How does a small protein grip a long helical surface on which greasy side chains alternate with charged and polar ones? It has to cover the nonpolar patches without crowding them or burying a charge that has no partner. That is the problem posed to a 66-residue minibinder by the flagellar protein FliJ from Bacillaceae.

The target sequence is: MKYQYKFEKILSLKEREKDEALSTYQKSVKRFENVAEELYQLLKKKEDLLDFQTSKLETGLSIQEIRHHQRFITNLEKSIKHYQDLVINARNQMNWYEQKLQEKNIEVKKYEKLKEKDFEKYLFLLQEIENKQIDEISTQIYFHRIGN

The starting binder sequence is: SEAQDAGLPRPERIFRRLMRFIARLARRPLAINIRELEMLEAAGNPDNPEAQALKAELRKQIPELQ

Here is the predicted structure of the unmutated complex.
């Protein structure tokens, strides 16, 4: 007698929905990591330029050189602001997909528990059938022996 | 701090480190801020048109950082 769970197609659907949510979450993590790396590179570039400018002030920069460096840093700050917004948005999206994944995982666990309970009922039924068959065989052996 | 990040998921640790990096750089003045430019003007001619133009440009940038 083979165990077949009545709602196996529904469980499989919920598992697939969870797998899709996991894949989407993993992609959102990758997007976050990519924009975070770009932001880090821009910040490091700004830090290096600030360090360089500080060093050159001790050696005497012209006002024109100071203006060129300030213009460059100001443009870099625009890029940093843009990527800061992208990182914040990617983090928010990643958190939202993580929440959706957790919701799907809870649904899968709920159906898994129902299947587990159903399988326990099946095992109990099998034990009852087996015990009945053993009792019937023992009874037939006993009556055959007595009849003889 | 790095210690406060212990136990957080990796993306959250990255995010917090980036926000601290941004804050740290925002506390560093541009190589010449208005105070430093005013000191340079005081050491030279305070009516220098080039120094006044640079001072005006830097003042535009500073309100955006507040």
């Amino acid at each position: 007698m083979k165990y077949q769970y009545k709602f196996e197609k529904i469980l499989s659907l919920k598992e697939r929905e969870k797998d899709e949510a996991l894949s989407t979450y993993q992609k959102s993590v990758k997007r976050f990591e990519n924009v975070a790396e770009e932001l880090y590179q821009l910040l490091k570039k700004k830090e290096d330029l600030l360090d360089f400018q500080t060093s050159k002030l001790e050696t005497g920069l012209s006002i024109q050189e100071i203006r060129h460096h300030q213009r460059f840093i100001t443009n870099l700050e625009k890029s940093i602001k843009h990527y800061q917004d992208l990182v914040i948005n990617a983090r928010n999206q990643m958190n939202w997909y993580e929440q959706k994944l957790q919701e799907k995982n809870i649904e899968v666990k709920k159906y898994e528990k129902l299947k587990e309970k159903d399988f326990e009922k099946y095992l109990f039924l099998l034990q009852e059938i087996e015990n009945k068959q053993i009792d019937e065989i023992s009874t037939q052996i006993y009556f055959h022996r007595i009849g003889n | 701090s790095e210690a406060q990040d212990a136990g957080l998921p990796r993306p959250e640790r990255i995010f917090r480190r980036l926000m601290r990096f941004i804050a740290r750089l925002a506390r560093r003045p541009l190589a010449i801020n208005i105070r430093e430019l005013e000191m340079l003007e005081a050491a030279g001619n305070p009516d220098n048109p080039e120094a006044q133009a640079l001072k005006a440009e830097l003042r535009k940038q500073i309100p955006e950082l507040q």

Every structure and binding verdict here comes from computation rather than experiment.

In the starting model, the binder's second helix lies along the target from Phe32 to Leu57, and its third helix meets the target between Ile63 and Thr74. Each round makes substitutions in the incumbent, the best design so far, and they carry forward only if the variant replaces it.

## Round 1: Ile32Phe and Glu50Gln

The binder's Ile32, in the second helix, touches target Leu57. Its Glu50, in the third, rests against target Ile63 and forms a salt bridge with Arg67. Is the variant with Ile32Phe and Glu50Gln likely to gain or lose affinity?

Likely neither: predicted affinity holds, and the incumbent stays. Phe32 reaches target Gln53, Thr54 and Leu57, while Gln50 has no lasting partner. Gains and losses may cancel, though contacts also shift elsewhere.

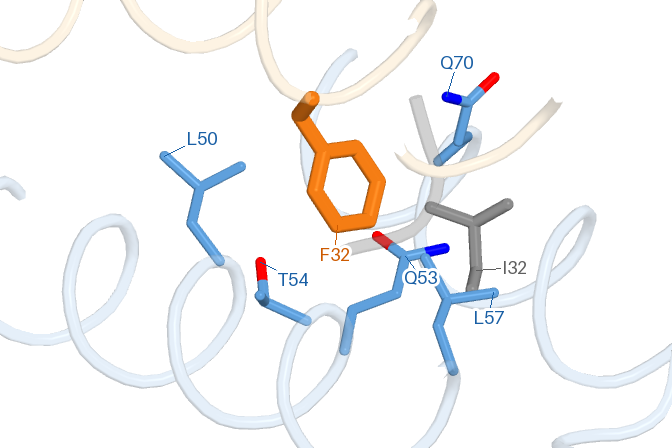
Ile32Phe near target Gln53, Thr54 and Leu57, with the old binder laid onto the new pose, the old side chain gray, the new one orange and target residues blue. Each close-up shows one of several predicted models, with close polar atoms joined by dashes; the discussion ignores those that don't recur across predictions.

## Round 2: Ile14Phe and Gln61Ser

Early in the binder's second helix, Ile14 leans on target Phe32, while Gln61 in the third hydrogen-bonds to target Thr74. How would you describe the impact of Ile14Phe with Gln61Ser?

Strongly negative, the prediction says, and both are discarded. The variant cannot be placed reliably on the target. The ring may crowd target Phe32, or serine may fall short of Thr74, but the effects cannot be separated.

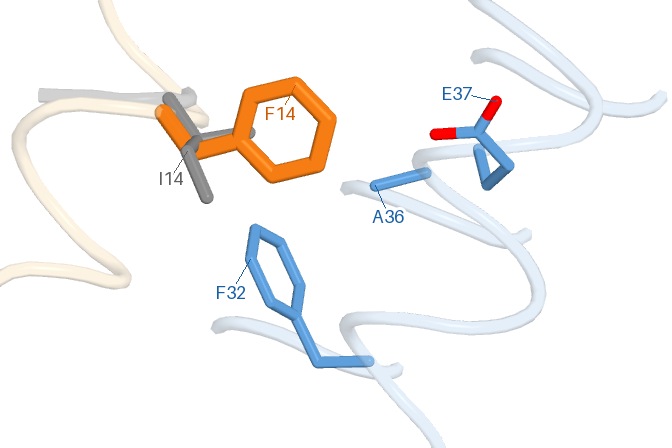
Ile14Phe beside target Phe32, Ala36 and Glu37.

## Round 3: Leu18Phe and Glu57Asp

The binder's Leu18 nestles among target Ala36, Leu39 and Tyr40, whereas its third-helix Glu57 has no stable partner. Do Leu18Phe and Glu57Asp give tighter binding than the incumbent?

No, predicted binding is far weaker, and neither is kept. No dependable bound arrangement emerges. Since Glu57 was contributing little contact, a plausible guess is that phenylalanine overfills the space that leucine occupies.

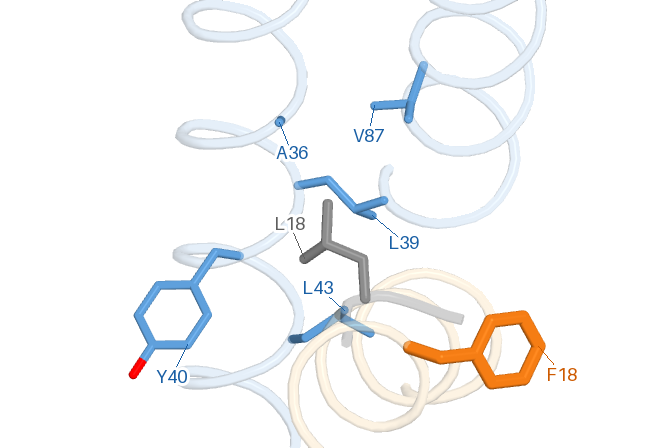
Leu18Phe, laid onto the earlier design's pose, among target Ala36, Leu39, Tyr40 and Leu43.

## Round 4: Glu36Tyr and Leu40Ala

Neither Glu36 nor Leu40, late in the binder's second helix, keeps in regular contact with the target. Are Glu36Tyr and Leu40Ala likely to make the binder stickier?

Yes, it is predicted to be stickier, and this variant becomes the incumbent. Tyr36 lies against target Leu57, Leu61 and Ile66, while Ala40 stays out of the interface. Elsewhere, binder Arg24 pairs with target Glu47, binder Pro29 meets target Ile73, and binder Asn33 hydrogen-bonds to target Gln70. A ring probably suits that greasy patch better than a carboxylate does, although Leu40Ala may share the credit.

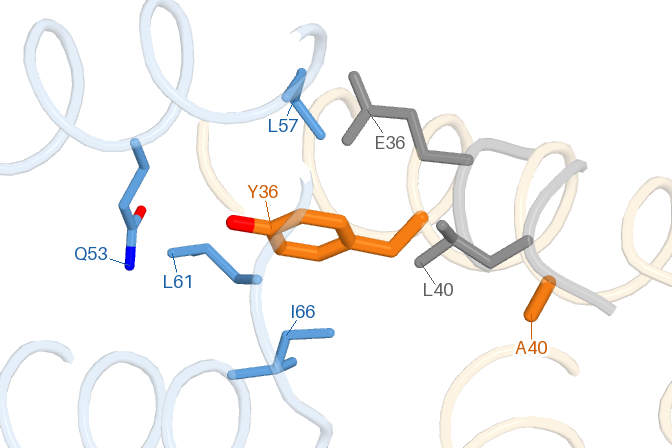
Glu36Tyr and Leu40Ala with target Leu57, Leu61 and Ile66, the old binder laid onto the new pose.

## Round 5: Arg28Gln and Glu57Leu

Midway along the binder's second helix, Arg28 lies on target Leu50, hydrogen-bonds to its backbone and forms a salt bridge with Asp51. Binder Glu57 only grazes target Gln70. How should Arg28Gln with Glu57Leu rank against the incumbent?

Below it in predicted binding, so the pair is dropped. Gln28 still touches target Leu50 and hydrogen-bonds to Asp51, but the charge pairing and backbone bond are gone. Binder Leu57 remains peripheral, and binder Pro29 leaves target Ile73. Those lost contacts may explain the cost in this setting.

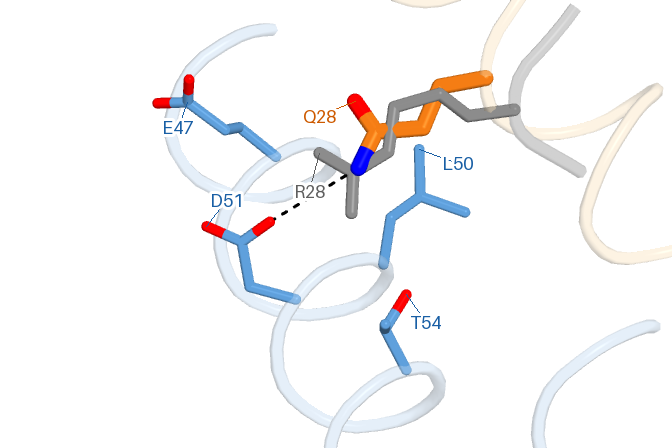
Arg28Gln beside target Glu47, Leu50, Asp51 and Thr54.

## Round 6: Glu12Pro and Ala51Val

Near the start of the binder's second helix, Glu12 pairs with target Arg91. In the third, Ala51 brushes target Ile63. Are Glu12Pro and Ala51Val bad news for binding?

Yes, very bad news in the prediction, and the incumbent stands. The model finds no convincing way to seat the variant. Proline removes both a charge and a backbone hydrogen-bond donor, and branched valine favors helices less than alanine, so either could be responsible.

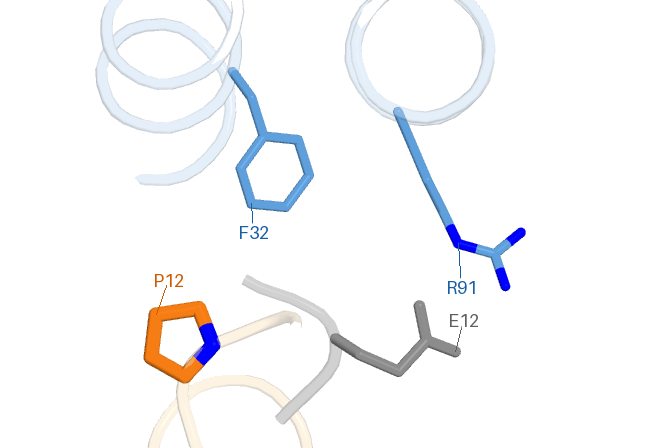
Glu12Pro, laid onto the earlier design's pose, near target Phe32 and Arg91.

## Round 7: Met39Gln

Toward the end of the binder's second helix, Met39 rests on target Leu57. Would you expect Met39Gln to gain or lose affinity?

Neither, as computed affinity is about the same, and methionine stays. Gln39 hydrogen-bonds to the backbone of target Leu57, apparently an even trade for the nonpolar contact.

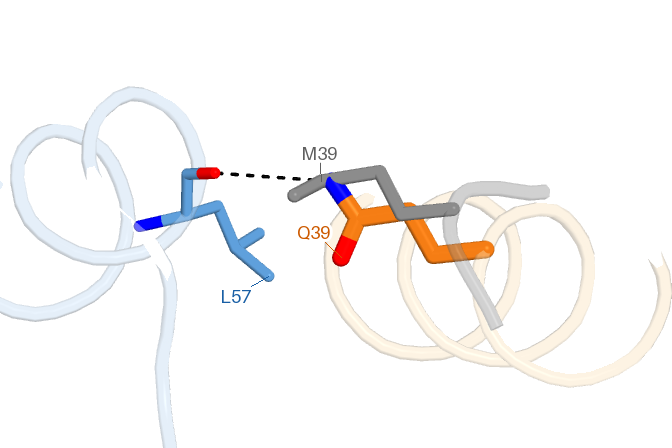
Met39Gln next to target Leu57.

## Round 8: Arg28Thr

The binder's Arg28 still engages target Leu50 and Asp51. What impact does Arg28Thr have on binding?

A negative one, by prediction, so it is set aside. Thr28 keeps only the nonpolar contact with target Leu50, and the binder's Pro29 and Ile32 lose target Ile73 and Gln53, respectively. Threonine is probably too short to offer target Asp51 a polar partner.

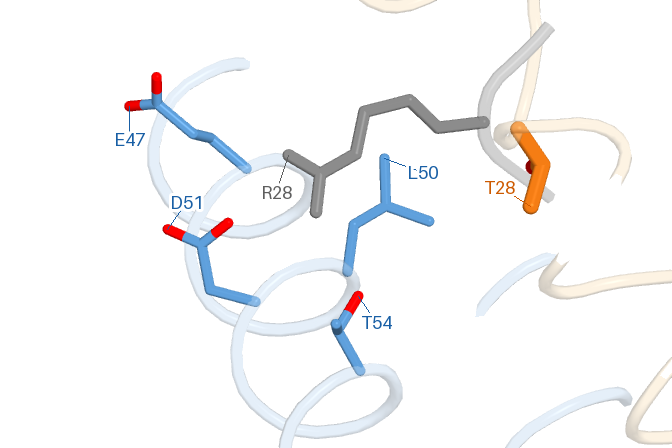
Arg28Thr beside target Glu47, Leu50, Asp51 and Thr54.

## Round 9: Phe21Met

The ring of Phe21, in the binder's second helix, spreads across target Tyr40, Leu43, Lys44 and Glu47. Does the Phe21Met variant bind more tightly?

No, modelled binding is essentially unchanged, and the incumbent remains. Met21 retains target Tyr40 and Leu43, which suggests that the ring's reach to the charged residues adds little.

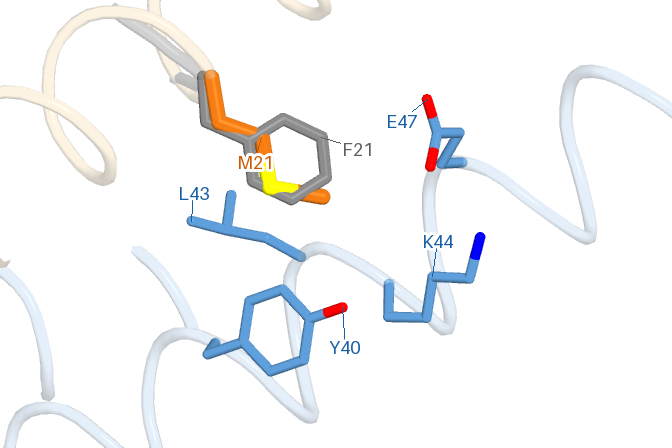
Phe21Met against target Tyr40, Leu43, Lys44 and Glu47.

## Round 10: Leu25Ile and Arg35Ile

In the binder's second helix, Leu25 fits against target Leu43, Lys46 and Glu47, and Arg35 lies along target Leu57. Will Leu25Ile and Arg35Ile make the binder stickier?

No, it is expected to be less sticky, and neither carries forward. Ile25 loses target Glu47, and Ile35 hardly reaches target Leu57. Isoleucine branches close to the backbone and may lack the shape or reach needed at either site.

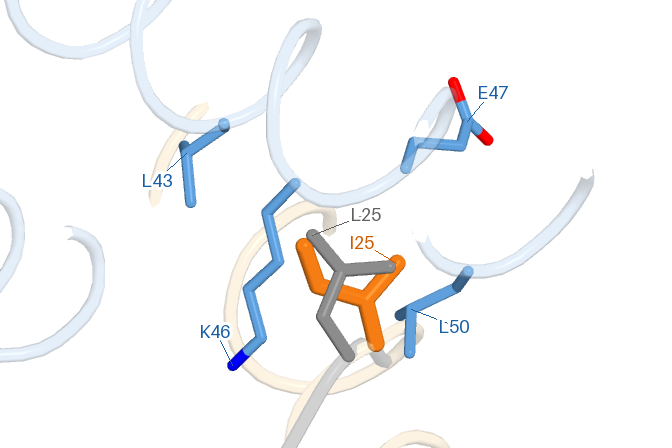
Leu25Ile among target Leu43, Lys46, Glu47 and Leu50.

## Round 11: Glu50Val

In the incumbent, binder Glu50 touches target Ile63. Where does Glu50Val rank?

Below the incumbent in computed binding, so glutamate stays. Val50 makes no sustained contact, binder Arg28 loses its bond to the backbone of target Leu50, and binder Pro29 parts from target Ile73. Glutamine also gave up the local contact in round 1, with no net cost for that pair, so valine may additionally disturb how the helices sit.

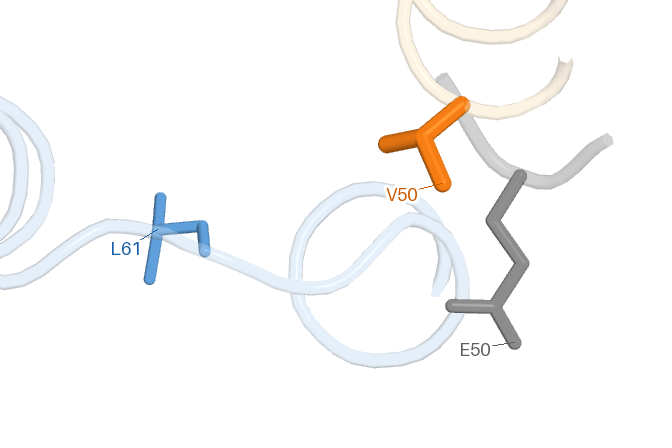
Glu50Val with target Leu61, the old binder laid onto the new pose.

## Round 12: Pro29Arg

Pro29 sits within the binder's second helix, touching target Lys46, Leu50 and Ile73. Is Pro29Arg bad news for binding?

No, the prediction is good news, and this variant becomes the incumbent. Arg29 keeps target Leu50 and Ile73, hydrogen-bonds to Gln70 and Thr74, and forms a salt bridge with Glu77. Binder Leu25 gains target Leu50, and binder Glu50 and Leu54 engage target Arg67, though binder Arg24 releases target Glu47.

Arginine probably fits because its carbon stem covers nonpolar surface while its charged tip reaches polar partners. Removing a proline from mid-helix may help too.

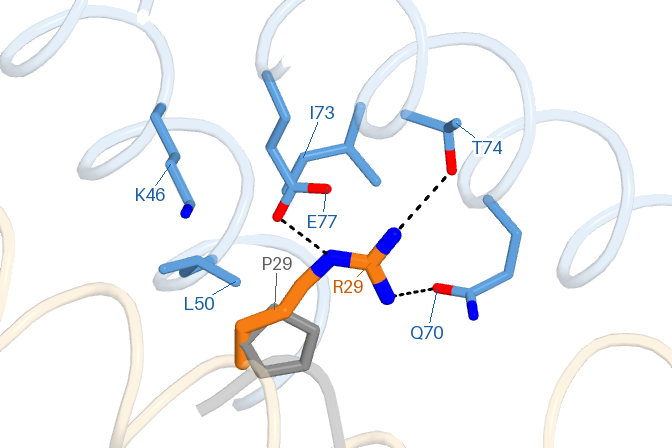
Pro29Arg among target Leu50, Gln70, Ile73, Thr74 and Glu77.

## Round 13: Ile14Leu and Glu57Met

Binder Ile14 touches target Phe32, and binder Glu57 now pairs with target Arg67. Is affinity likely to rise or fall with Ile14Leu and Glu57Met?

It is predicted to hold, leaving the incumbent in place. Leu14 shifts to target Ala36, and Met57 lies against target Arg67 and Gln70. Both positions seem to exchange their contacts for others of similar worth.

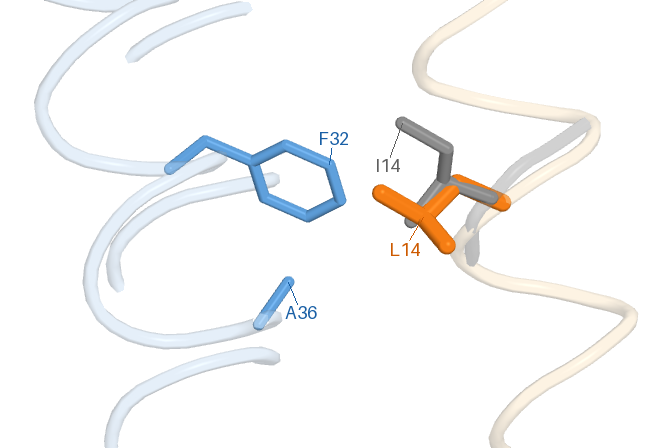
Ile14Leu near target Phe32 and Ala36.

## Round 14: Leu54Phe and Glu57Leu

On the binder's third helix, Leu54 covers target Ile63, Ile66 and Arg67, beside the salt bridge made by binder Glu57. How would you describe the effect of Leu54Phe with Glu57Leu?

Negligible, according to the model, and neither is adopted. Phe54 covers the same residues, binder Leu57 finds no regular partner, and binder Glu50 also loses its bridge to target Arg67. Those charge pairs may be worth little, unless the larger ring compensates.

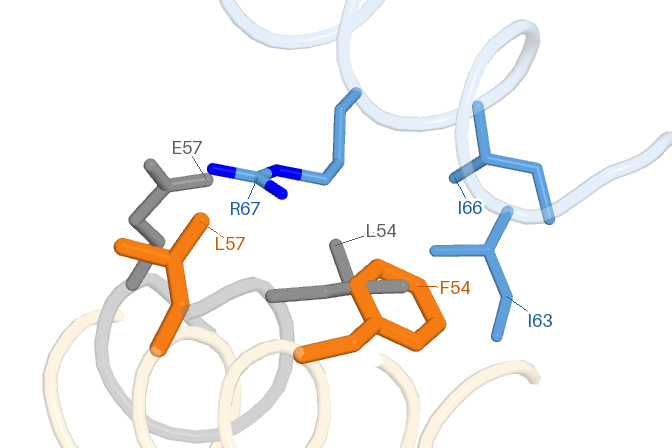
Leu54Phe and Glu57Leu with target Ile63, Ile66 and Arg67.

## Round 15: Met19Phe and Phe21Ser

On the binder's second helix, Met19 skims target Leu39 and Gln84, while Phe21 spans target Tyr40, Leu43, Lys44 and Glu47. Do Met19Phe and Phe21Ser tighten binding?

No, predicted binding hardly moves, and the incumbent stays. Ser21 only just reaches target Leu43, but Phe19 settles on target Gln84 and Ile88, and binder Arg24 regains target Glu47. Packing gained on one flank of the helix may offset what the other loses.

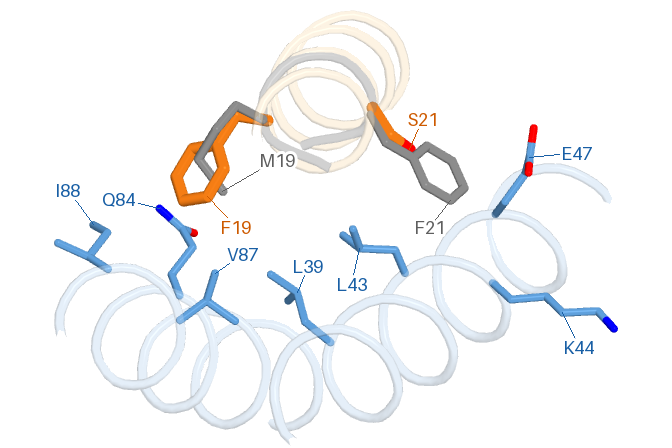
Met19Phe and Phe21Ser with target Leu39, Leu43, Glu47, Gln84 and Ile88.

## Round 16: Leu54Lys and Glu57Asp

Binder Leu54 still lies on target Ile63, Ile66 and Arg67, and binder Glu57 pairs with that arginine. Are Leu54Lys and Glu57Asp likely to make the binder stickier?

No, it is expected to be about as sticky as before, and the pair is not kept. Neither new residue holds on to the target, and binder Glu50 loses its salt bridge. Binder Arg29 leaves target Leu50 but bonds to the backbone of Gln70, and binder Met39 gains target Ile66. This part of the third helix appears to bear little of the load.

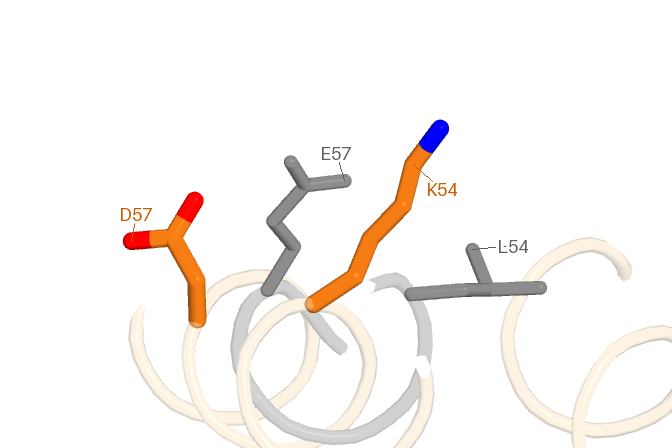
Leu54Lys and Glu57Asp, the old binder laid onto the new pose, with no target residue close enough to draw.

## Round 17: Phe15Leu and Ile22Met

In the binder's second helix, Phe15 sits among target Phe32, Val87, Ile88 and Arg91, and Ile22 touches target Leu43 and Gln84. How should Phe15Leu with Ile22Met be ranked?

Level with the incumbent in predicted binding, so nothing changes. Leu15 keeps only target Arg91, Met22 preserves its predecessor's partners, and binder Met19 gains target Gln84. The contacts do not readily explain why losing so much aromatic packing costs so little.

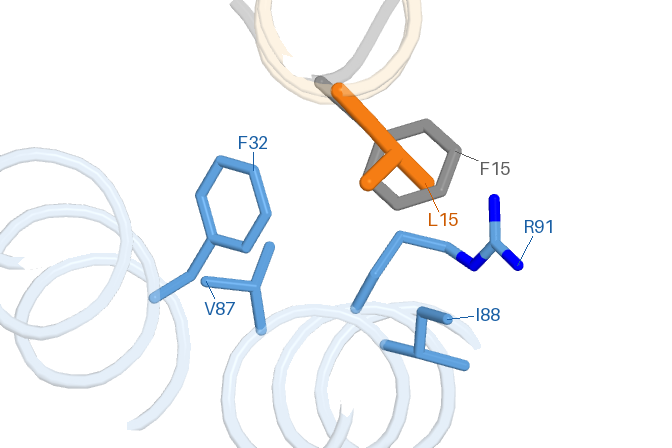
Phe15Leu among target Phe32, Val87, Ile88 and Arg91.

## Round 18: Arg28Gln and Tyr36Leu

Binder Arg28 holds target Leu50 and Asp51, while binder Tyr36 touches target Leu57, Leu61, Ile66 and Gln70. Are Arg28Gln and Tyr36Leu bad news for binding?

No, they are predicted to be good news, and the variant takes over as incumbent. Gln28 rests on target Leu50 and hydrogen-bonds to Asp51, and Leu36 meets target Leu57 and Ile66. Binder Arg24 recovers its bridge to target Glu47 and binder Glu50 touches target Gln64, while binder Arg29 loses its hydrogen bond to target Gln70.

Arg28Gln belonged to a losing pair in round 5, so its company seems to matter. Leucine may fit the greasy patch more comfortably, or binder Arg29 may make a neighboring positive charge unnecessary. Neither substitution can be credited alone.

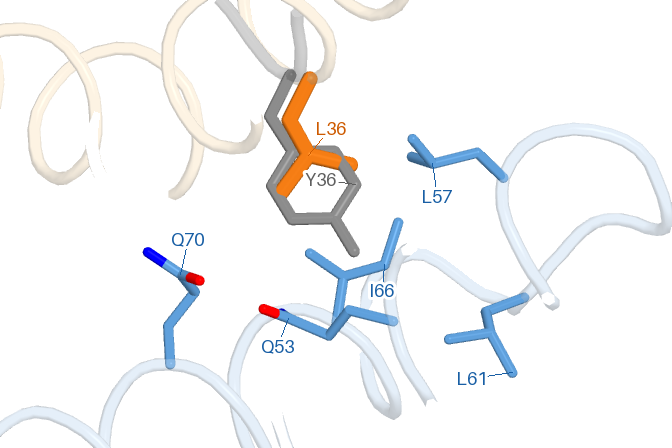
Tyr36Leu near target Leu57, Leu61, Ile66 and Gln70.

## The resulting design

The best design overall is: SEAQDAGLPRPERIFRRLMRFIARLARQRLAINIRLLEMAEAAGNPDNPEAQALKAELRKQIPELQ

It carries Arg28Gln, Pro29Arg, Glu36Leu and Leu40Ala relative to the start, and its predicted binding is far better, with a confidently modelled interface.

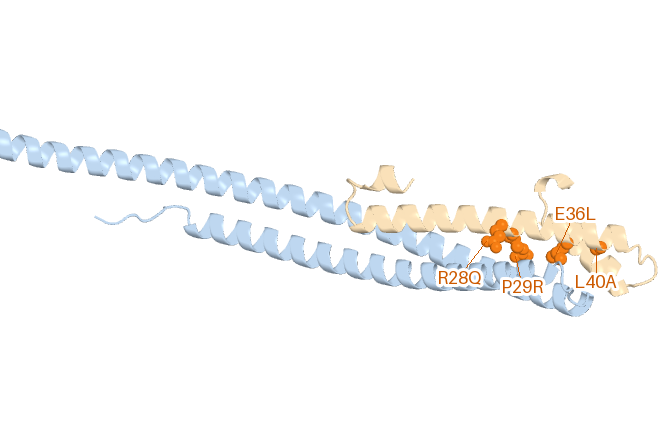
The whole final complex, with the target pale blue, the binder pale orange and side chains that differ from the start as orange spheres.

The predictions favor an interface carried by the binder's second helix. Nonpolar residues at binder positions 11, 14, 15, 18, 21, 22 and 25 follow the target's greasy stripe, flanked by Arg10, Glu12 and Arg24, which pair with target Glu33, Arg91 and Glu47, respectively. The clearest single gain is arginine at binder position 29, reaching across target Ile73 to Glu77. The better designs also put a hydrophobic side chain at binder position 36, against target Leu57 and Ile66, and a polar one at 28 that is long enough to reach target Asp51.

Binder positions 15, 21, 39, 54 and 57 accept some quite different side chains, although most were tested in pairs. The predictions argue against threonine at 28 and valine at 50. With less certainty about individual blame, they also disfavor phenylalanine at 14 or 18, proline at 12, isoleucine at 25 or 35, valine at 51 and serine at 61. What they favor is nonpolar packing sized to the available space, bordered by long polar side chains that can reach their partners.